Designing a minibinder against a bacterial GIY-YIG domain

The target is a bacterial protein containing a GIY-YIG domain, a fold commonly found in nucleases. The binder is a helical miniprotein of 63 residues.

Target sequence: MCEEKFSPWVKWGKRNELPEIKFPGIYVCAVSKENLENDKFSWISEIAYIGMTNSKLGLKGRLKQFDNTIAGKTGHGGADRFRYKYQDYTKLINSLYVSVSCFECNVSSEQPSDLRVMGDVAKFEYDCFACFKDKYGQLPEFNEKKLSPKYSLTIARGKRS

Starting binder: QISAETLIRFFMSQRPAISDRQFIRRARRAGISPRELLAVARRFGDDSLDDLIDDLQAEIDEQ

A model of the two together, with the target as the first chain:
Amino acid sequence: MCEEKFSPWVKWGKRNELPEIKFPGIYVCAVSKENLENDKFSWISEIAYIGMTNSKLGLKGRLKQFDNTIAGKTGHGGADRFRYKYQDYTKLINSLYVSVSCFECNVSSEQPSDLRVMGDVAKFEYDCFACFKDKYGQLPEFNEKKLSPKYSLTIARGKRS
Amino acid sequence: QISAETLIRFFMSQRPAISDRQFIRRARRAGISPRELLAVARRFGDDSLDDLIDDLQAEIDEQ
Repeated sequence: MCEEKFSPWVKWGKRNELPEIKFPGIYVCAVSKENLENDKFSWISEIAYIGMTNSKLGLKGRLKQFDNTIAGKTGHGGADRFRYKYQDYTKLINSLYVSVSCFECNVSSEQPSDLRVMGDVAKFEYDCFACFKDKYGQLPEFNEKKLSPKYSLTIARGKRS
Repeated sequence: QISAETLIRFFMSQRPAISDRQFIRRARRAGISPRELLAVARRFGDDSLDDLIDDLQAEIDEQ
């Protein structure tokens, strides 16, 4: 539905080459055995997580914190679920792809126009969930929170040891 | 004195009542630093806190 608003896929290692990532927006993570590099974005079944940020650090900061979490540090909830399923970071990032949709605004200004753009980001996130659910009948694996365990919670409970 | 964990649970229940900057400022007035909030927030592993975590990191980076 809004597939044209997304960048082509890049490998996780090239995430900082994505356009305009200092801004808020949506990021989509896919785990694929196929080489998705530079493929046009589409709602493929390999999509495992749809995330959003309206934070001051934008998508760039969010992707950095996501990377820290899948590499073994504590952090973001969606990434924590990746860490639970994919415990070998090097192996994961060889199959991990990302696409973004950036929304230019100044999060810190609190001007009416910037607030409206931040609202558009939030609405677009829901539009993306709806598009994926229309196609597959469910949310991406790590957005279905009751069905995907978190690394942090599992460690606290001692379930996997 | 209220704990960082209790404040973060309260934040999670109050959307979008106050901005992240206002929340961080109020927590600081209550004696709870951005570093303490960040450490506790990261342990939740809840993506509803992801923006707060990013904004806490930004606050710390500005110090």

The site on the target includes Tyr49 and Thr53 in strands, a loop from Asn54 to Leu57, the helical residues Arg62, Gln65 and Lys145, and a glycine-rich stretch from Thr74 to Asp80. The binder meets it mainly with its third and fourth helices and the loop between them. All structures and changes in binding described here come from computation, not from experiment. Each candidate carries mutations in the binder and is compared with the parent sequence, the best design up to that point.

We begin with Arg42Tyr/Asp50Gln/Gln57Arg. Arg42 hydrogen-bonds to the target's Gln65 and rests on Gly75, Asp50 meets the target's Arg62, His76 and Gly77, and Gln57 lies against its Leu57. The combination is expected to hurt badly. No reliable binding mode emerges, and the blame cannot be divided among the mutations.

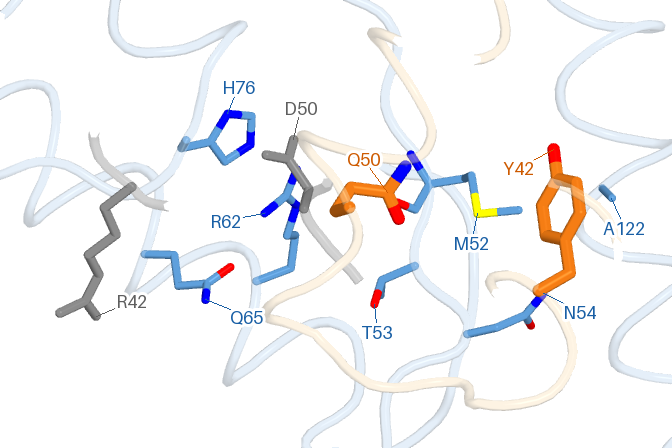
Asp50Gln and Arg42Tyr near the target's Arg62, Gln65 and His76, with old side chains gray, new ones orange and target residues blue. In every panel, a dashed line is a polar contact in that particular model; the text follows the consensus of the predictions, so the two can differ.

Next comes Arg42His/Asp51Gln/Asp55Ser, which again replaces Arg42. Asp51 hydrogen-bonds to the target's Thr53 and the backbone of Asn54 and Ser55, and forms a salt bridge with Arg62. Asp55 bonds to the backbone of the target's Lys56. By the score this candidate is far inferior, with no dependable placement. Losing two carboxylates beside a basic patch may contribute.

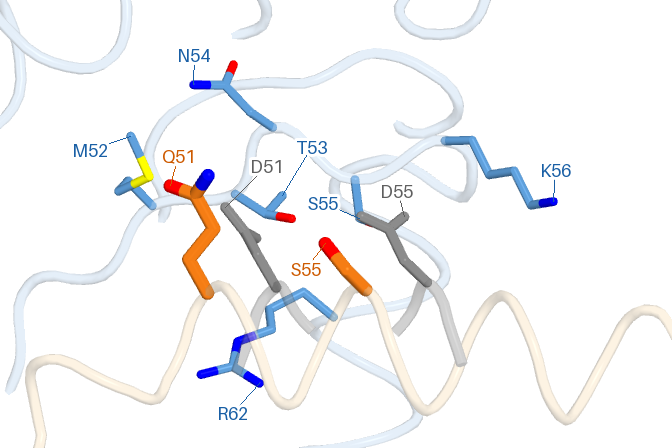
Asp51Gln and Asp55Ser beside the target's Thr53, Ser55, Lys56 and Arg62.

In Gly45Ala/Ile53Met/Asp54Tyr, the original glycine makes a backbone hydrogen bond to the target's Lys150, and Ile53 grazes its Gly75 and His76. Asp54 bonds to the target's Ser55 and His76 and pairs with Arg62. These mutations are expected to hurt greatly, and the complex becomes uncertain. One possible cause is that tyrosine cannot supply the salt bridge.

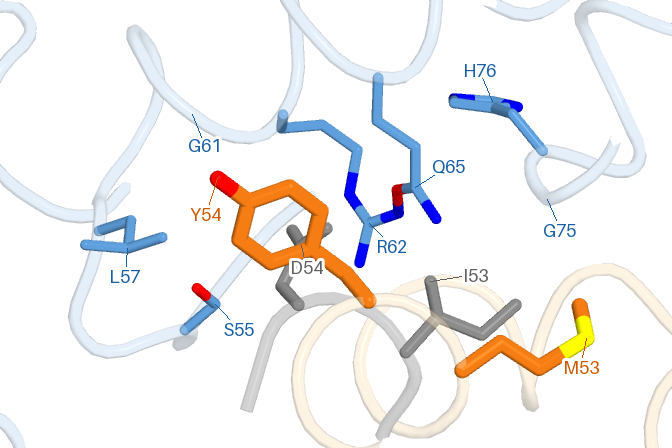
Asp54Tyr and Ile53Met near the target's Ser55, Arg62 and His76.

Asp50Asn alters a residue that sits against the target's Arg62 and His76 and bonds to the Gly77 backbone. It is expected to help. Asparagine keeps those contacts and adds backbone-mediated hydrogen bonds with the target's Arg62 and Gln65. The binder's Asp47 gains a bond to the target's Gly78 backbone, though it loses a salt bridge to Lys145. Asp50 had no salt bridge of its own, so a neutral group of similar size probably fits here at less cost. This becomes the parent sequence.

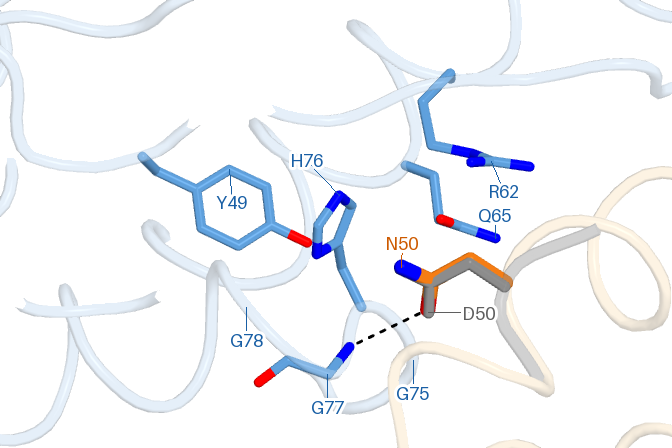
Asp50Asn among the target's Arg62, Gln65, His76 and Gly77.

Now consider Arg42Lys/Arg43Glu/Asp51Arg. In the new parent sequence, Arg42 lies on the target's Thr74 and Gly75, Arg43 on its Leu153, and Asp51 still pairs with its Arg62. The result is much inferior by the score and has no convincing position on the target. Placing a positive charge beside Arg62 is a plausible cause, although it is not tested alone.

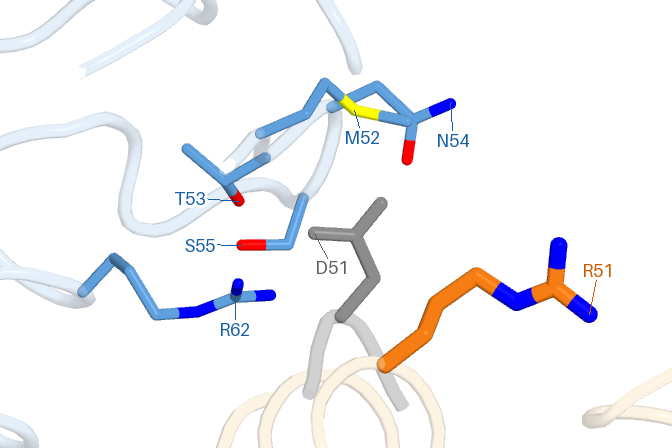
Asp51Arg beside the target's Thr53, Ser55 and Arg62.

Arg42Met/Asp54Glu/Glu62Ala replaces the same Arg42, along with Asp54, which now bonds to the target's Ser55, Gln65 and Arg62, and Glu62, which pairs with its Lys56. A large loss in predicted binding follows, and the docking is unresolved. Keeping the negative charge at position 54 is not enough to preserve this combination.

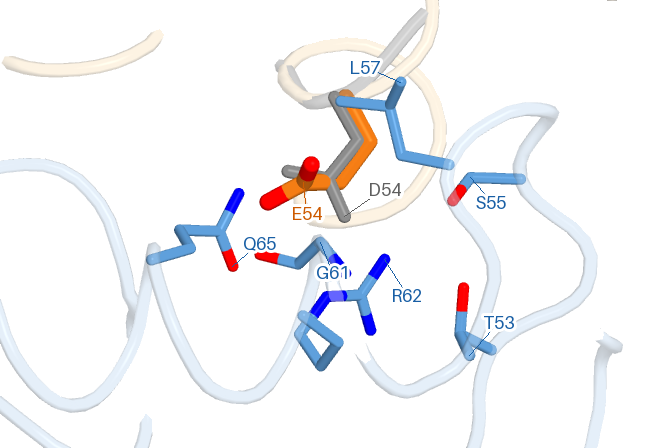
Asp54Glu, laid onto the parent's pose, near the target's Ser55, Arg62 and Gln65.

Arg43Ile changes only the residue that leans on the target's Leu153. It is expected to hurt severely, leaving no trustworthy complex. The contacts do not explain this, since isoleucine would seem a reasonable neighbor for leucine.

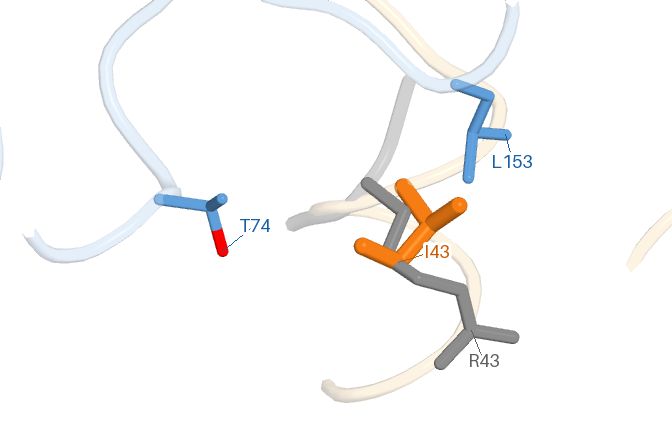
Arg43Ile, laid onto the parent's pose, with the target's Thr74 and Leu153.

Arg21Ile/Asp51His/Asp54Leu replaces both acidic partners of the target's Arg62, together with Arg21, which now reaches the target's Glu110 and Ser108 backbone. The score places it far below the parent sequence, with no settled orientation. None of the new side chains can reproduce the old salt bridges, which may account for the loss.

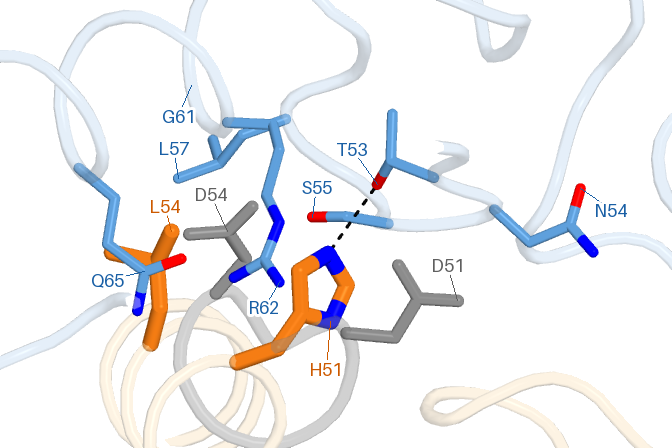
Asp51His and Asp54Leu near the target's Thr53, Ser55, Arg62 and Gln65.

In Ser19Tyr/Arg42Ser/Asp51Ile, the original serine has no lasting target contact. Arg42 covers the target's Thr74 and Gly75, and Asp51 ties its Thr53 and Asn54 to Arg62. This set is expected to hurt a great deal, and its placement is doubtful. Isoleucine at 51 would leave those polar groups without a side-chain partner.

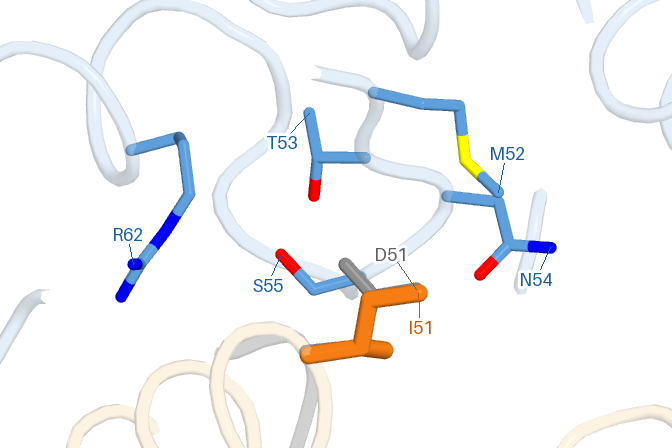
Asp51Ile facing the target's Thr53, Asn54 and Arg62.

Arg42Val isolates the position resting on the target's Thr74 and Gly75. It is inferior by the score. Valine keeps both contacts, but the binder's Asn50 and Asp54 lose their hydrogen bonds to the target's Gln65. Perhaps the short, branched side chain subtly changes how the neighboring helix sits.

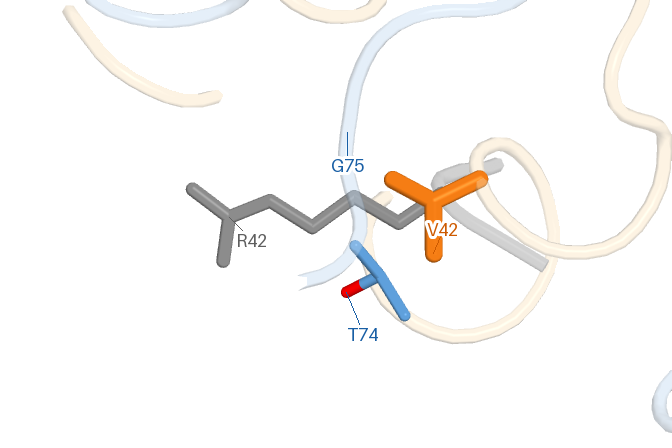
Arg42Val against the target's Thr74 and Gly75.

Arg43Glu/Gly45Asp/Asn50Ala alters the residues that touch, respectively, the target's Leu153, its Lys150, and its Arg62, Gln65, His76 and Gly77. Together they are expected to help greatly. Glu43 only brushes the target. Asp45 keeps the backbone bond to the target's Lys150, lies against Thr74 and Asp80, and bonds to the Gly75 backbone. Ala50 retains contact with the target's Arg62 and a backbone bond to Gln65, while the binder's Asp47 regains its salt bridge with Lys145.

The added contacts at 45 may outweigh the nearby like charge of the target's Asp80, and position 50 appears not to need a polar side chain. Still, no single mutation can be credited. All three pass into the new parent sequence.

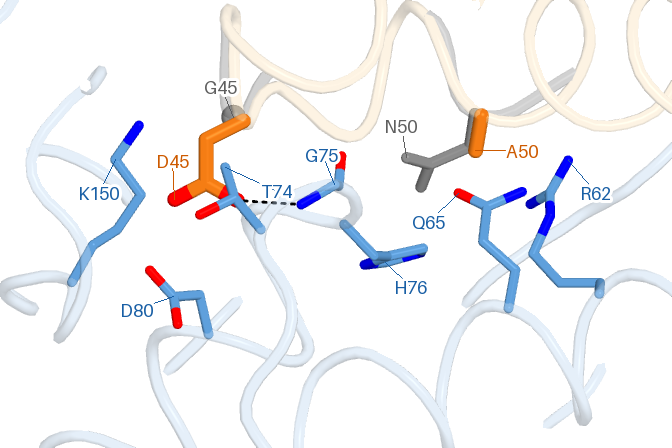
Gly45Asp and Asn50Ala with the target's Arg62, Gln65, Thr74, Gly75, Asp80 and Lys150.

Glu5Lys/Glu43Lys/Ala58Val changes a residue away from the interface, one that skims the target's Thr74, Thr154 and Ile155, and one set against its Lys56 and Leu57. It is greatly inferior by the score, and no clear binding mode remains. Two charge reversals may make the binder less suited to a basic site, though the bulkier valine could also matter.

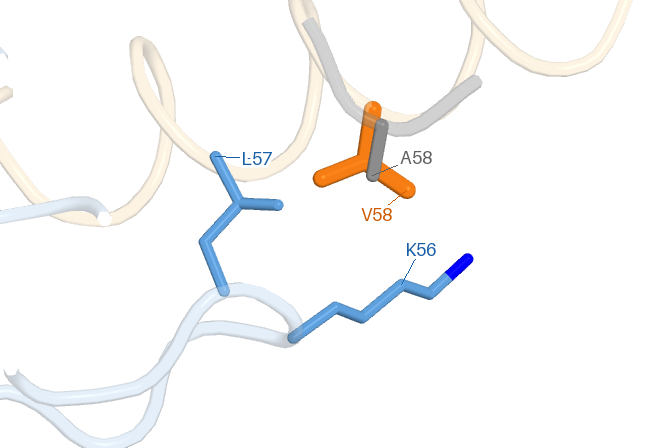
Ala58Val beside the target's Lys56 and Leu57.

With Ile8Leu/Ile24Lys/Glu43Ser, neither original isoleucine contacts the target steadily, and Glu43 touches it only lightly. The mutations are expected to hurt heavily, with no credible complex. The contacts offer no explanation, although the binder's own fold may be disturbed.

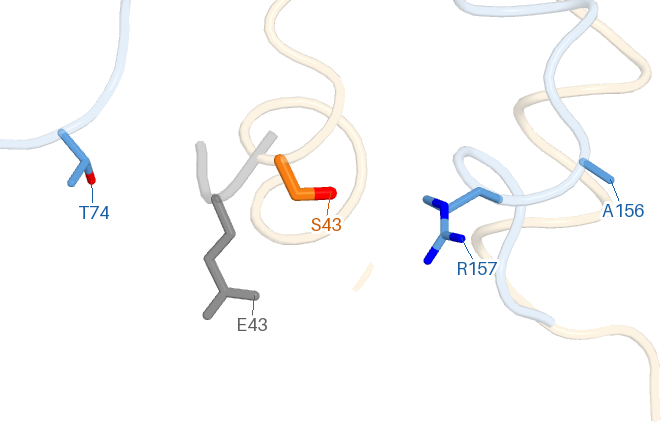
Glu43Ser near the target's Thr74, Ala156 and Arg157.

Arg42Gln/Asp45Phe/Asp47Asn centers on the connecting loop. Arg42 touches the target's Gly75, Asp45 bonds to its Gly75 and Lys150, and Asp47 bonds to its Tyr49, rests on His76 and pairs with Lys145. This candidate is far inferior by the score and cannot be placed with confidence. A large ring in a tight polar space and a lost salt bridge are both possible causes.

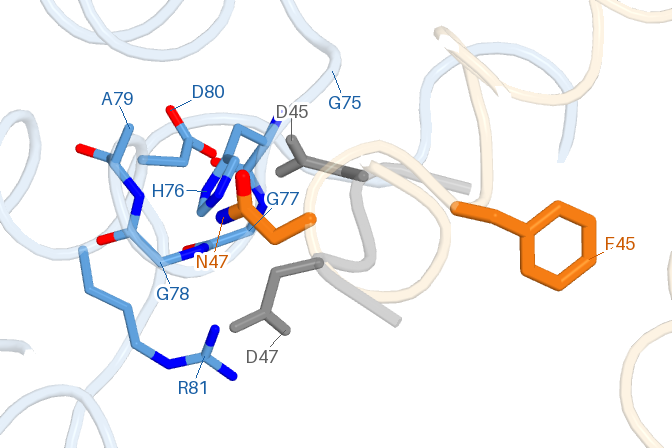
Asp45Phe and Asp47Asn, laid onto the parent's pose, along the target's Gly75 to Arg81.

Asp47Asn/Asp51Tyr/Asp54Lys replaces the aspartate paired with the target's Lys145 and the two paired with its Arg62. It is expected to hurt sharply, and the binder finds no definite position. The likely reason is that the acidic face of the fourth helix no longer complements the site.

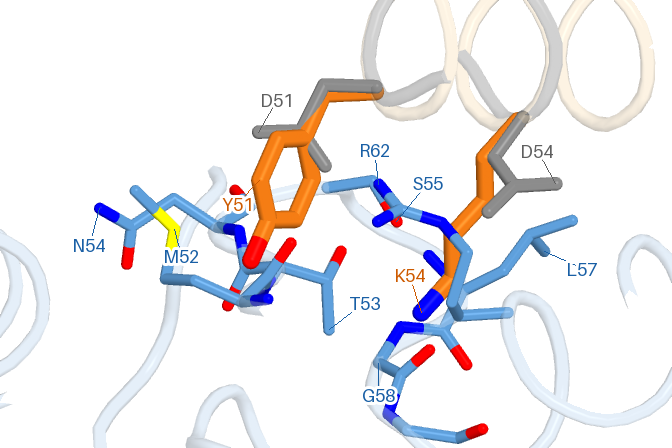
Asp51Tyr and Asp54Lys, laid onto the parent's pose, near the target's Thr53, Ser55 and Arg62.

Arg21His changes a second-helix residue that forms a salt bridge with the target's Glu110. The score is essentially unchanged. Histidine makes no persistent contact, suggesting that this outlying bridge contributes little. The parent sequence keeps arginine.

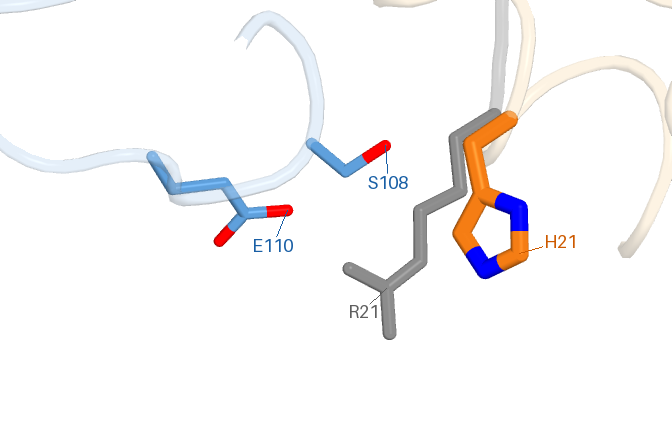
Arg21His with the target's Ser108 and Glu110.

Asp45Glu lengthens the residue that lies on the target's Thr74 and Asp80 and bonds to Gly75 and Lys150. It is expected neither to help nor to hurt. Glutamate keeps the packing but loses both hydrogen bonds, while the binder's Glu43 gains a bond to the target's Thr74. These changes may offset each other, and aspartate stays.

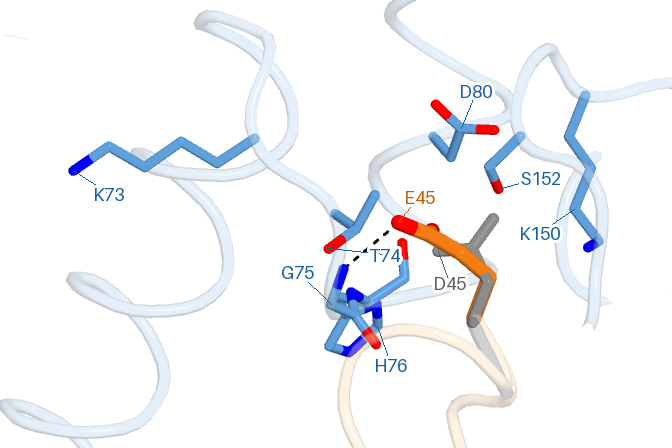
Asp45Glu among the target's Thr74, Gly75, Asp80 and Lys150.

Ala58Glu replaces the small side chain against the target's Lys56 and Leu57. By the score it is far inferior. Glutamate keeps both contacts and even adds a salt bridge to Lys56, so the contacts do not explain the loss. A preference for small size would fit both this result and the earlier valine combination.

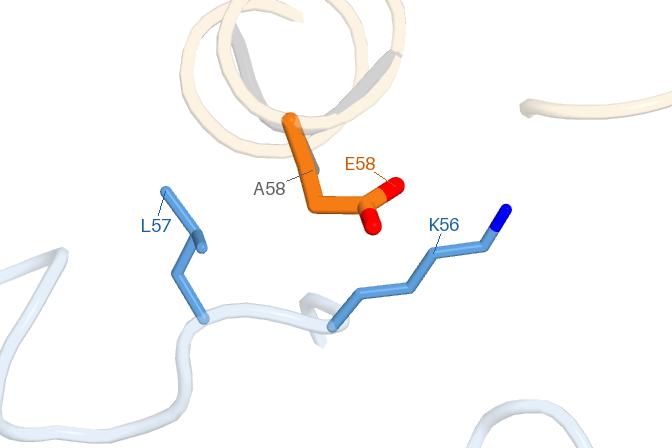
Ala58Glu against the target's Lys56 and Leu57.

Asp46Gly changes a loop residue in only faint contact with the target's Gly75, Gly77 and Lys145. It is expected to hurt substantially. The binder shifts, and its Asp45 loses contact with the target's Thr74 and its bonds to Gly75 and Lys150, despite small gains at the binder's Asp47 and Asp54. Asp46 probably helps shape the loop, which glycine would loosen.

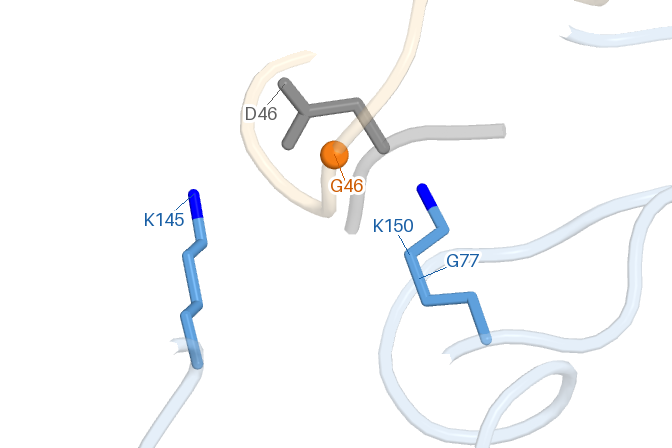
Asp46Gly near the target's Gly77, Lys145 and Lys150.

The best design carries Arg43Glu/Gly45Asp/Asp50Ala relative to the start. It is far superior to the starting binder by the score, and its interface is predicted with confidence.

Final binder: QISAETLIRFFMSQRPAISDRQFIRRARRAGISPRELLAVAREFDDDSLADLIDDLQAEIDEQ

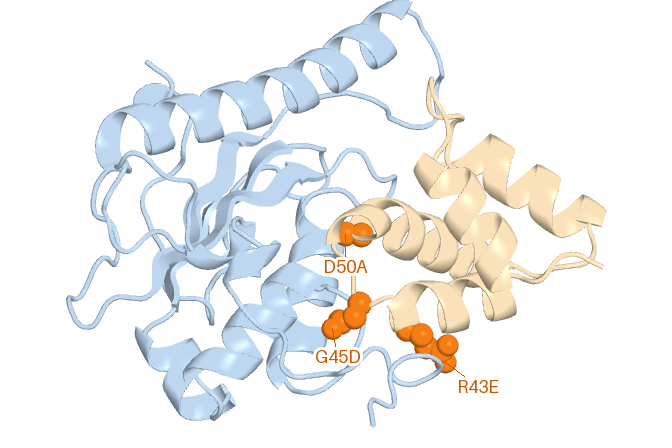
The whole final complex, with the target pale blue, the binder pale orange and the side chains that differ from the start as orange spheres.

For this target, the predictions favor a helix bearing short acidic side chains. Asp47 meets the target's Tyr49 and Lys145, Asp51 and Asp54 share its Arg62, and Asp55 bonds to its Lys56 backbone. Every candidate replacing one of these fares much worse, though always with other mutations present. Among these acids, position 50 does best small and neutral.

In the binder's loop, the predictions accept aspartate or glutamate at 45 and favor keeping Asp46. They also favor Arg42 over valine and Ala58 over glutamate, while the salt bridge from Arg21 appears dispensable. Glu43 belongs to the best combination, but its own contribution is unknown. The changes to avoid are isoleucine at 43, glycine at 46, and probably bulky or positive residues in place of the interface aspartates.